# Substitutions in a minibinder against MraZ

The binder covers a surface of the transcriptional regulator MraZ with two parts. One is a helix and its following loop, where methionine and phenylalanine lie among charged side chains. The other is a group of strands and loops rich in aromatic residues.

The target sequence is: MSFAGYSGQAFSPAGDKNRFVLPPAFRKAVKESSGGKTLCLTKHDRWNCLVGFGLSRKEEFEQQLDREEEMAFKFGRDFDRETRSSQLNGFSELSFDDSGRFIMPDFLRELADIKDGLYFQGGGRFFTIWNPAELARMGDDWAAAKAACAALVAEAKAKGGKK

The starting design, an 84-residue minibinder with three helices, is: SFPNFEWMSPEDMERLFQVLLQLQDQVRRGDRGEETDEELQEELIAEAQELIRRMRNAPFPRAFVRMMEDILRDLMEALRRNRQ

Predicted starting complex, target first:
Amino acid sequence: MSFAGYSGQAFSPAGDKNRFVLPPAFRKAVKESSGGKTLCLTKHDRWNCLVGFGLSRKEEFEQQLDREEEMAFKFGRDFDRETRSSQLNGFSELSFDDSGRFIMPDFLRELADIKDGLYFQGGGRFFTIWNPAELARMGDDWAAAKAACAALVAEAKAKGGKK
Amino acid sequence: SFPNFEWMSPEDMERLFQVLLQLQDQVRRGDRGEETDEELQEELIAEAQELIRRMRNAPFPRAFVRMMEDILRDLMEALRRNRQ
Repeated sequence: MSFAGYSGQAFSPAGDKNRFVLPPAFRKAVKESSGGKTLCLTKHDRWNCLVGFGLSRKEEFEQQLDREEEMAFKFGRDFDRETRSSQLNGFSELSFDDSGRFIMPDFLRELADIKDGLYFQGGGRFFTIWNPAELARMGDDWAAAKAACAALVAEAKAKGGKK
Repeated sequence: SFPNFEWMSPEDMERLFQVLLQLQDQVRRGDRGEETDEELQEELIAEAQELIRRMRNAPFPRAFVRMMEDILRDLMEALRRNRQ
């Protein structure tokens, strides 16, 4: 039951077509959250990246909706719960194997401009997944993440780009 | 680490809610001619601004973040009017 969240960073080169690998640390955390090998992915609302999580976060969505609705009500604002719920629950459930391999749906790959590999950034209750080139476009507040991503990409290229 | 991705925790969400309610109470007190606390108001505003900043860094829809920003702006304007 206990789930420690998502931390750290990793890079995984693209495989053939839409095949990618969920790195070991994130794989372990997702397995703990999902109670199995199910990865949830959706597009980030403001940044050009994907958001990843395990199934336990789905259980948090109703509490989040209740809090958002309560805040809107207390301050006399409209809250369209059905639309917001559709946004929260609009994630894809993807199976991965024991090696962390999964197939990314075409529409998610296109939405986040995924090309040659994935950079994974821990975020606590979720993690983000980036095309390194898109992360490089982010502003100075992202300097540490951009540096980590560049180092990991360079390391992967030096080793032949595998793993 | 997570410096550029400070995620708004459930505790942060609750605190933002309580801060906004306290500011609203200060507005209502001022509207009724009751005692208010300007130092408290300034502290609560600063805290709300920081919590909204964290919300912007989490995967909340733009409309929800804008609603929080609008609520704070309206409260600040009301507090300013009460000080005149």

All structures, contacts and outcomes here are computed predictions, and none has been measured in an experiment. Each mutant is made from, and compared with, the best design so far, called the incumbent. Substitutions are always in the binder.

1. Phenylalanine 60 to leucine, methionine 67 to isoleucine and aspartate 74 to serine together have a negative predicted effect. In the incumbent, Phe60 lies against target Gln64, Met67 rests on target Ala72 and Arg77, and Asp74 forms a salt bridge with that arginine. The mutant has no reliable pose, but losing this charge pair is a plausible cost.

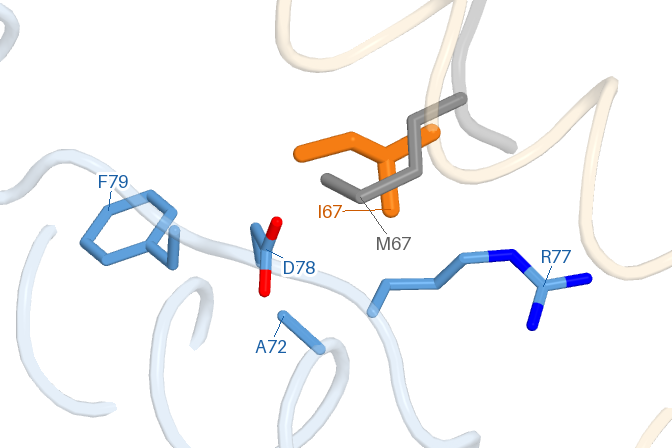
Methionine 67 to isoleucine, with the old side chain gray, the new one orange and target residues, including Ala72 and Arg77, blue. Throughout, dashed lines are the polar contacts of just the one model drawn; the discussion ignores those that don't recur across predictions.

2. Phenylalanine 17 to tyrosine, proline 59 to glutamine and aspartate 70 to glutamate are disfavored by the calculation. Phe17, on helix 1, meets target Arg67 and Met71, while the loop residue Pro59 sits on target Val51 and Phe126. Asp70 only grazes the target. Added polarity may suit neither packing site, though the new contacts are uncertain.

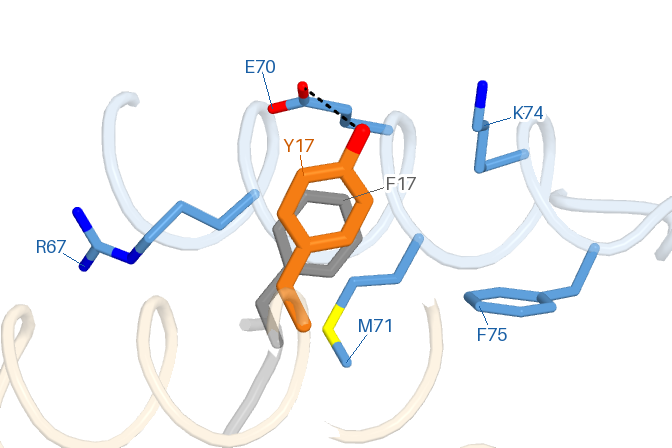
Phenylalanine 17 to tyrosine beside target Arg67, Met71 and Phe75.

3. For asparagine 57 to leucine with isoleucine 71 to histidine, the predicted effect is strongly negative. Asn57, on helix 2, contacts target Trp47, and Ile71, on helix 3, contacts target Phe75 and Arg77. The mutant cannot be placed with confidence. A polar histidine ring may be a poor replacement for an aliphatic side chain against phenylalanine.

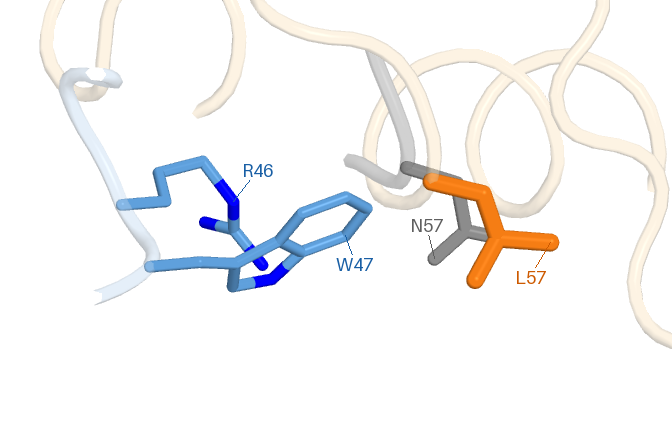
Asparagine 57 to leucine near target Arg46 and Trp47.

4. Asparagine 4 to methionine with leucine 75 to valine leaves the prediction about level. Asn4 only brushes target Trp47 and Asp141, whereas methionine settles against target Trp142. On helix 3, the shorter valine gives up leucine's contact with target Phe75. The gain and loss may cancel, or both may be minor. Neither substitution is kept.

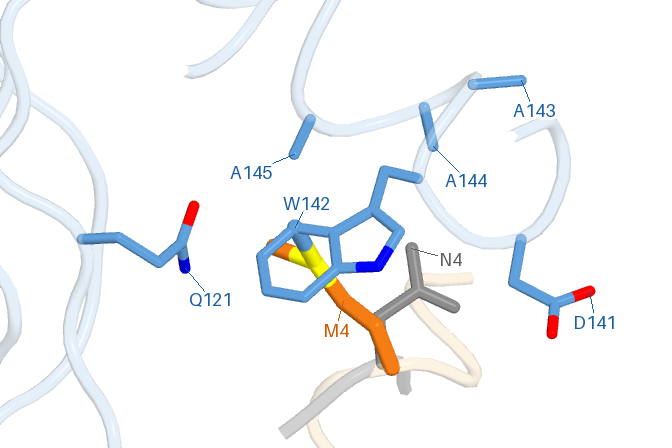
Asparagine 4 to methionine near target Asp141 and Trp142.

5. The calculation strongly disfavors proline 10 to glutamate, phenylalanine 17 to asparagine and methionine 67 to tyrosine. The original residues lie against target Arg125, Arg67 and Met71, and Ala72 and Arg77, respectively. No dependable pose emerges. Asparagine may strip hydrophobic surface from helix 1, and tyrosine may crowd helix 3.

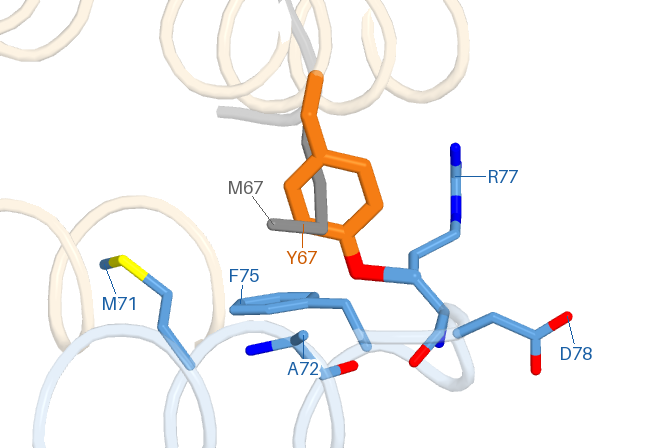
Methionine 67 to tyrosine among target Met71, Ala72, Phe75 and Arg77.

6. With phenylalanine 2 to leucine, leucine 21 to phenylalanine and proline 59 to leucine, the predicted effect is negative. Phe2 has no stable partner at this stage, Leu21 touches target Phe75, and Pro59 touches target Val51 and Phe126. The mutant's placement is unresolved. All three replacements are hydrophobic, which suggests that shape or loop rigidity also matters.

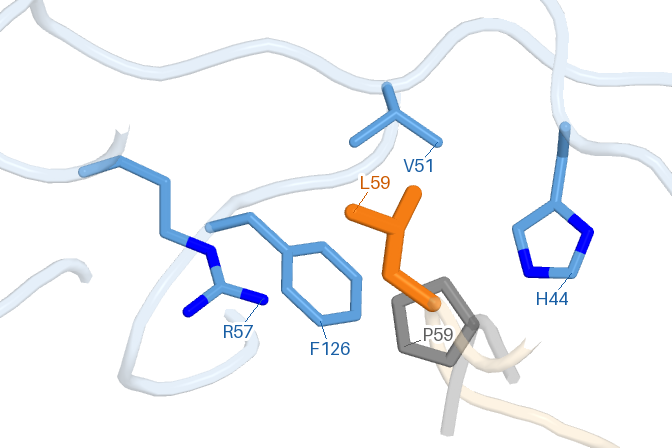
Proline 59 to leucine beside target His44, Val51 and Phe126.

7. Phenylalanine 2 to leucine with glutamine 24 to isoleucine is disfavored by the calculation. Gln24, on helix 1, leans on target Phe75, and a shorter, branched side chain may fit there less well. The pose is too uncertain to check this, and the substitution at position 2, shared with mutant 6, could also be responsible.

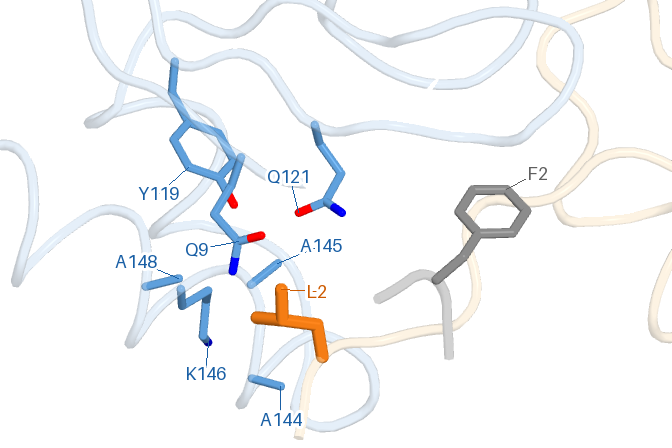
Phenylalanine 2 to leucine, laid onto the incumbent's pose, near target Gln9, Gln121 and Ala144.

8. Leucine 20 to tyrosine and methionine 67 to serine have a negative predicted effect. Leu20 covers target Met71 and Phe75 from helix 1, while Met67 reaches the neighboring target Ala72 from helix 3. No clear binding mode results. Tyrosine may be too bulky for this nonpolar patch, or serine too small and polar.

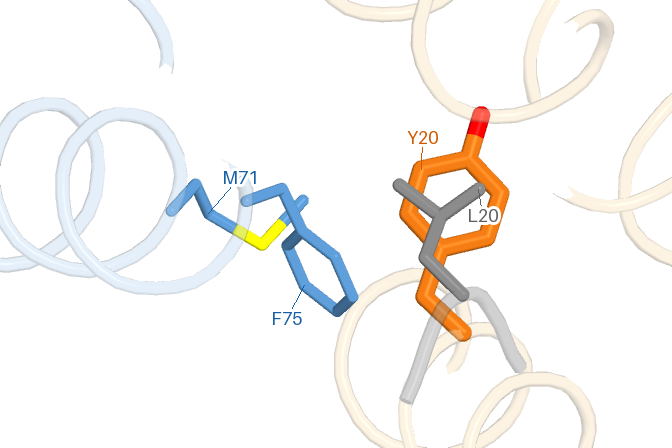
Leucine 20 to tyrosine beside target Met71 and Phe75.

9. Phenylalanine 5 to glutamate with phenylalanine 60 to leucine is roughly neutral in the calculation. Position 5 lets go of target Trp47, Gln121 and Trp142, and Leu60 only skims target Asp45, Arg46 and Gln64. However, binder Trp7 picks up target Trp47 and Thr128, so one aromatic ring may be standing in for another. The incumbent stays.

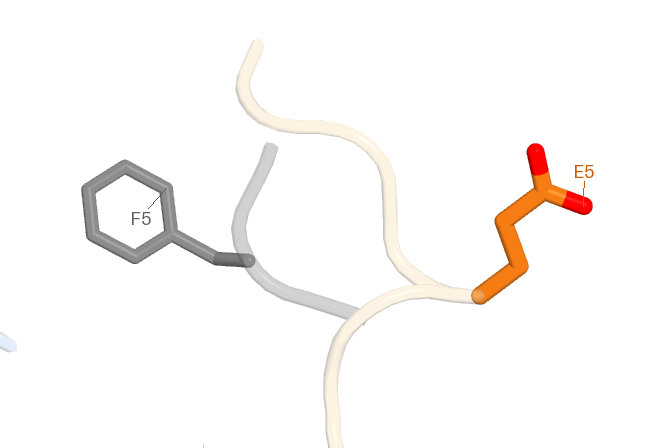
Phenylalanine 5 to glutamate, with the old binder laid onto the new pose and no target residue close enough to draw.

10. For alanine 58 to lysine with phenylalanine 60 to leucine, the predicted effect is negative. Ala58, in the loop before helix 3, lightly touches target His44 and Arg46. Lysine would put bulk and positive charge beside that arginine. Since mutant 9 tolerates Leu60, lysine is the likelier cause, although no trustworthy pose confirms it.

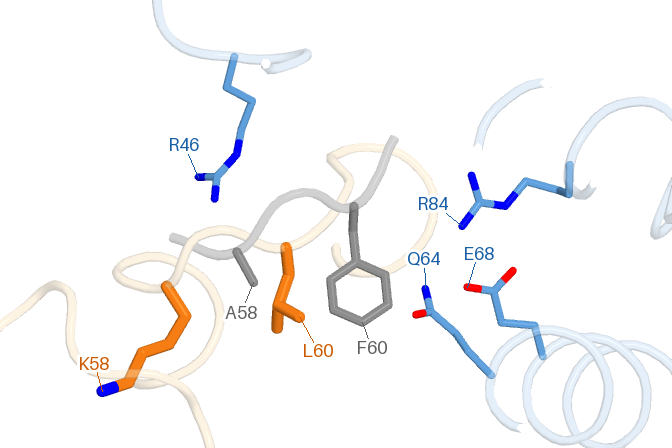
Phenylalanine 60 to leucine and alanine 58 to lysine near target Arg46 and Gln64.

11. Leucine 21 to alanine, arginine 62 to alanine and phenylalanine 64 to alanine are favored by the calculation, and this mutant becomes the incumbent. Position 21 shifts from target Phe75 to Lys74. Position 62 exchanges contact with target Arg46 for a backbone hydrogen bond to target Asp45, and position 64 largely withdraws from target Glu68. Elsewhere, binder Met13 gains target Arg67, Gln24 hydrogen-bonds to target Lys74, and Pro61 moves from target Arg84 to Gln87. Separating two arginines or removing a bulky ring may let helix 3 seat better, but no substitution is tested alone.

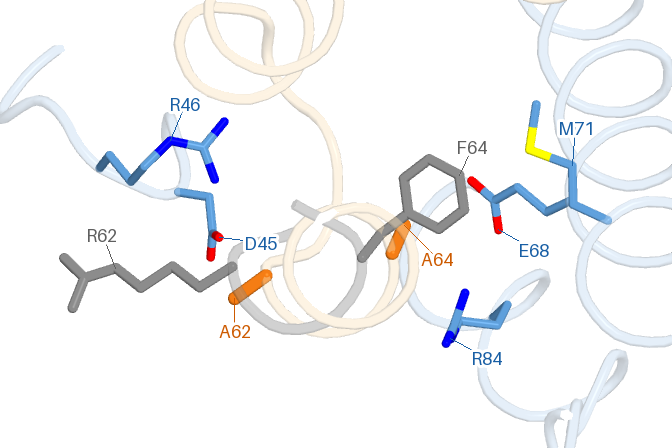
Arginine 62 to alanine and phenylalanine 64 to alanine near target Asp45, Arg46, Glu68 and Arg84.

12. Phenylalanine 60 to leucine with alanine 64 to phenylalanine has a large negative predicted effect. In the incumbent, Phe60 contacts target Gln64 and makes a backbone hydrogen bond to target Arg46, while Ala64 sits near target Glu68 and Arg84. The mutant finds no convincing pose. Taken with mutant 11, this suggests that a small residue suits position 64, though Leu60 may contribute.

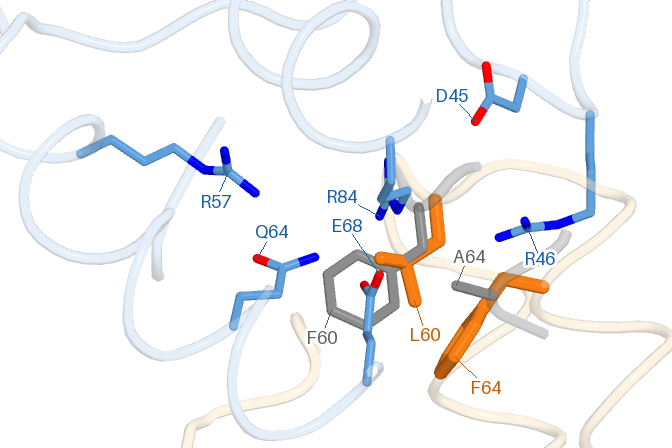
Phenylalanine 60 to leucine and alanine 64 to phenylalanine near target Arg46, Gln64, Glu68 and Arg84.

13. Serine 1 to glycine and serine 9 to histidine make little predicted difference and are not carried forward. Gly1 comes just within reach of target Asp141 and Ala144, and position 9 loses a faint contact with target Arg125. Among other shifts, binder Phe2 gains target Gln9 and Pro61 loses target Gln87. Both substituted loop positions appear peripheral.

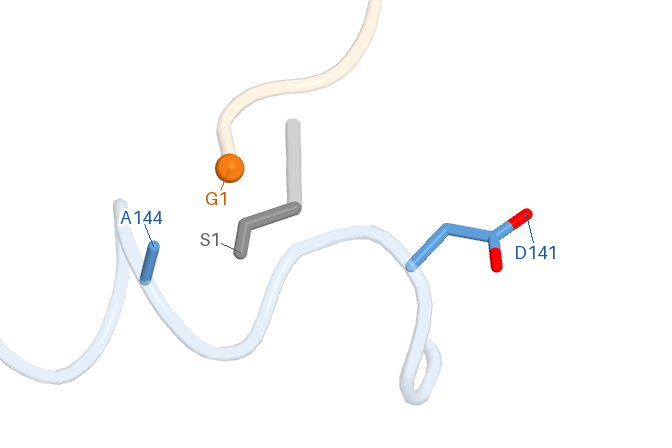
Serine 1 to glycine near target Asp141 and Ala144.

14. Phenylalanine 5 to glutamate, alanine 21 to histidine and isoleucine 71 to glutamate are heavily disfavored by the calculation. Phe5 rests on target Trp47 and Trp142, Ala21 on target Lys74, and Ile71 on target Phe75 and Arg77. The new contacts cannot be established. Because mutant 9 tolerates Glu5, suspicion falls on the other two, particularly a carboxylate facing the target's phenylalanine.

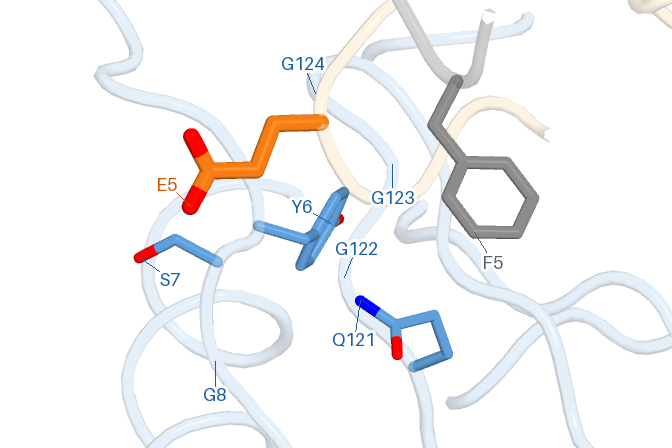
Phenylalanine 5 to glutamate, laid onto the incumbent's pose, near target Gln121, Gly122 and Gly123.

15. For arginine 56 to lysine with alanine 62 to lysine, the predicted effect is about neutral, and the incumbent stays. The two positions keep their backbone hydrogen bonds, to target Arg46 and Asp45 respectively, and Lys62 adds packing against that aspartate. Reliance on the backbone may explain the tolerance. Positive charge at position 62 does not seem harmful in itself.

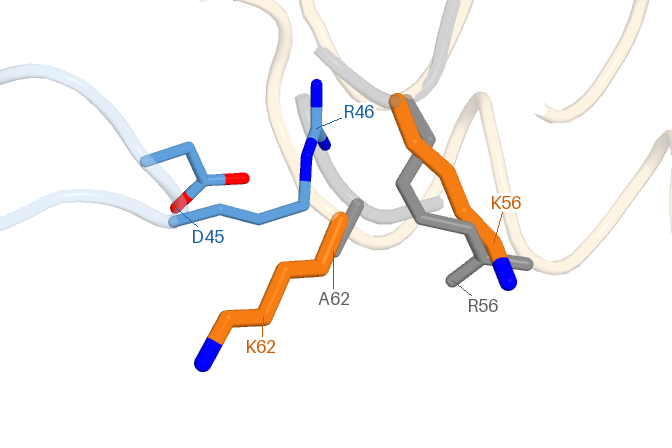
Arginine 56 to lysine and alanine 62 to lysine beside target Asp45 and Arg46.

16. Methionine 8 to tyrosine with alanine 21 to leucine has a strongly positive predicted effect, and both pass into the new incumbent. The restored leucine spans target Lys74 and Phe75, where alanine reaches only the lysine. Binder Phe2 gains packing with target Gln9 and a backbone hydrogen bond to target Gln121, and Asn4 pairs its backbone with that of target Asp141. Pro3 loses that aspartate, and Gln24 its hydrogen bond to target Lys74. Fuller hydrophobic cover by leucine is a plausible benefit. Position 8 has no lasting target contact before or after, but tyrosine might help indirectly by organizing the N-terminal loop.

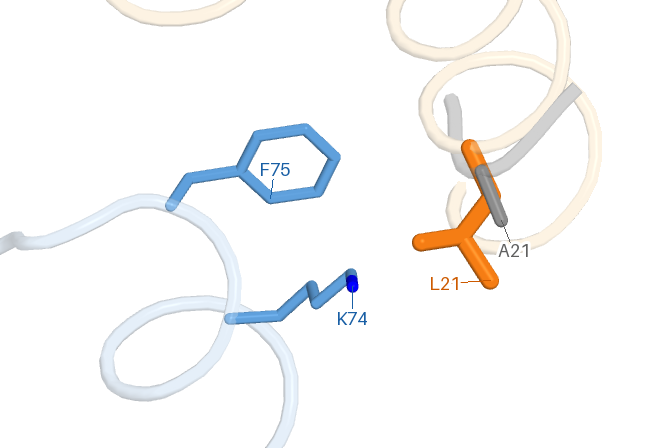
Alanine 21 to leucine beside target Lys74 and Phe75.

17. Proline 59 to methionine, alanine 62 to asparagine and aspartate 70 to tyrosine are strongly disfavored by the calculation. Met59 keeps target Phe126 but trades target Val51 for His44 and Trp47. Asn62 adds a hydrogen bond to target Arg46, and Tyr70 replaces a backbone hydrogen bond to target Arg77 with packing. Binder Phe2 and Asn4 lose their backbone bonds to the target, so the local gains may come at the expense of the N-terminal loop's fit.

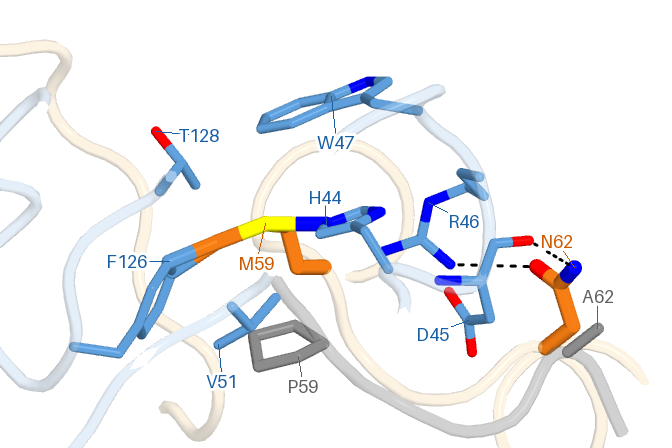
Proline 59 to methionine and alanine 62 to asparagine among target His44, Asp45, Arg46, Trp47 and Phe126.

18. With proline 3 to threonine, leucine 20 to valine and leucine 21 to alanine, the predicted effect is sharply negative. Pro3 lies on target Trp142, and both leucines cover target Phe75. The mutant lacks a credible pose. Shortening both probably exposes that phenylalanine, consistent with mutant 16, though losing proline may also loosen the loop.

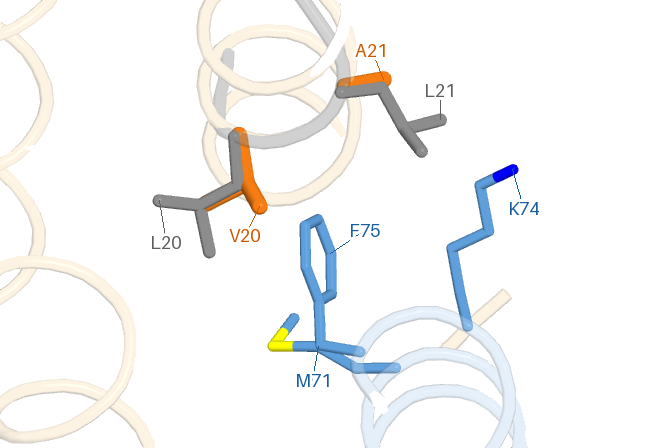
Leucine 20 to valine and leucine 21 to alanine, laid onto the incumbent's pose, near target Met71, Lys74 and Phe75.

The best design is mutant 16, which has a confidently predicted interface and is strongly favored over the start. Its net substitutions are methionine 8 to tyrosine, arginine 62 to alanine and phenylalanine 64 to alanine.

Its sequence is: SFPNFEWYSPEDMERLFQVLLQLQDQVRRGDRGEETDEELQEELIAEAQELIRRMRNAPFPAAAVRMMEDILRDLMEALRRNRQ

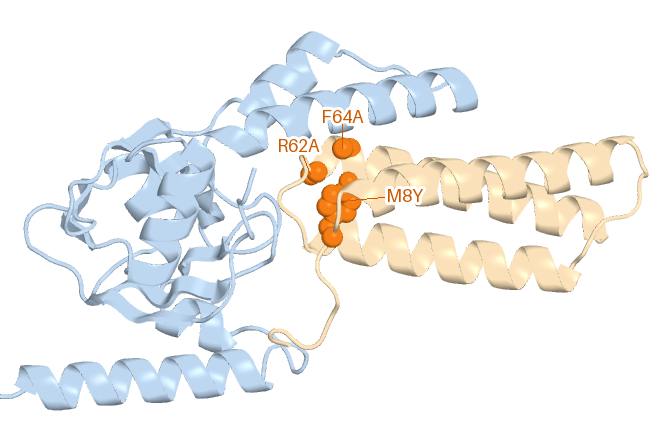
The whole final complex, with the target pale blue, the binder pale orange and side chains that differ from the start as orange spheres.

Since substitutions always come in groups, preferences at single positions are inferences. The predictions favor hydrophobic cover over target Met71 and Phe75, supplied by binder Phe17, Leu20, Leu21, Met67 and Ile71, with acidic Asp74 pairing with target Arg77 at the edge. Around the start of helix 3, they favor proline at position 59 against target Val51 and Phe126, small residues at 58 and 64, and backbone hydrogen bonds to target Asp45 and Arg46. They also favor an N-terminal loop that bonds through its backbone to target Gln121 and Asp141, while binder Pro3, Phe5 and Trp7 cover target Trp47 and Trp142.

Binder positions 1, 9, 56 and 62 appear to allow some variation. The predictions argue against polar or shortened side chains in the main hydrophobic patch, replacing Pro59, placing lysine at position 58 and returning a large ring to position 64.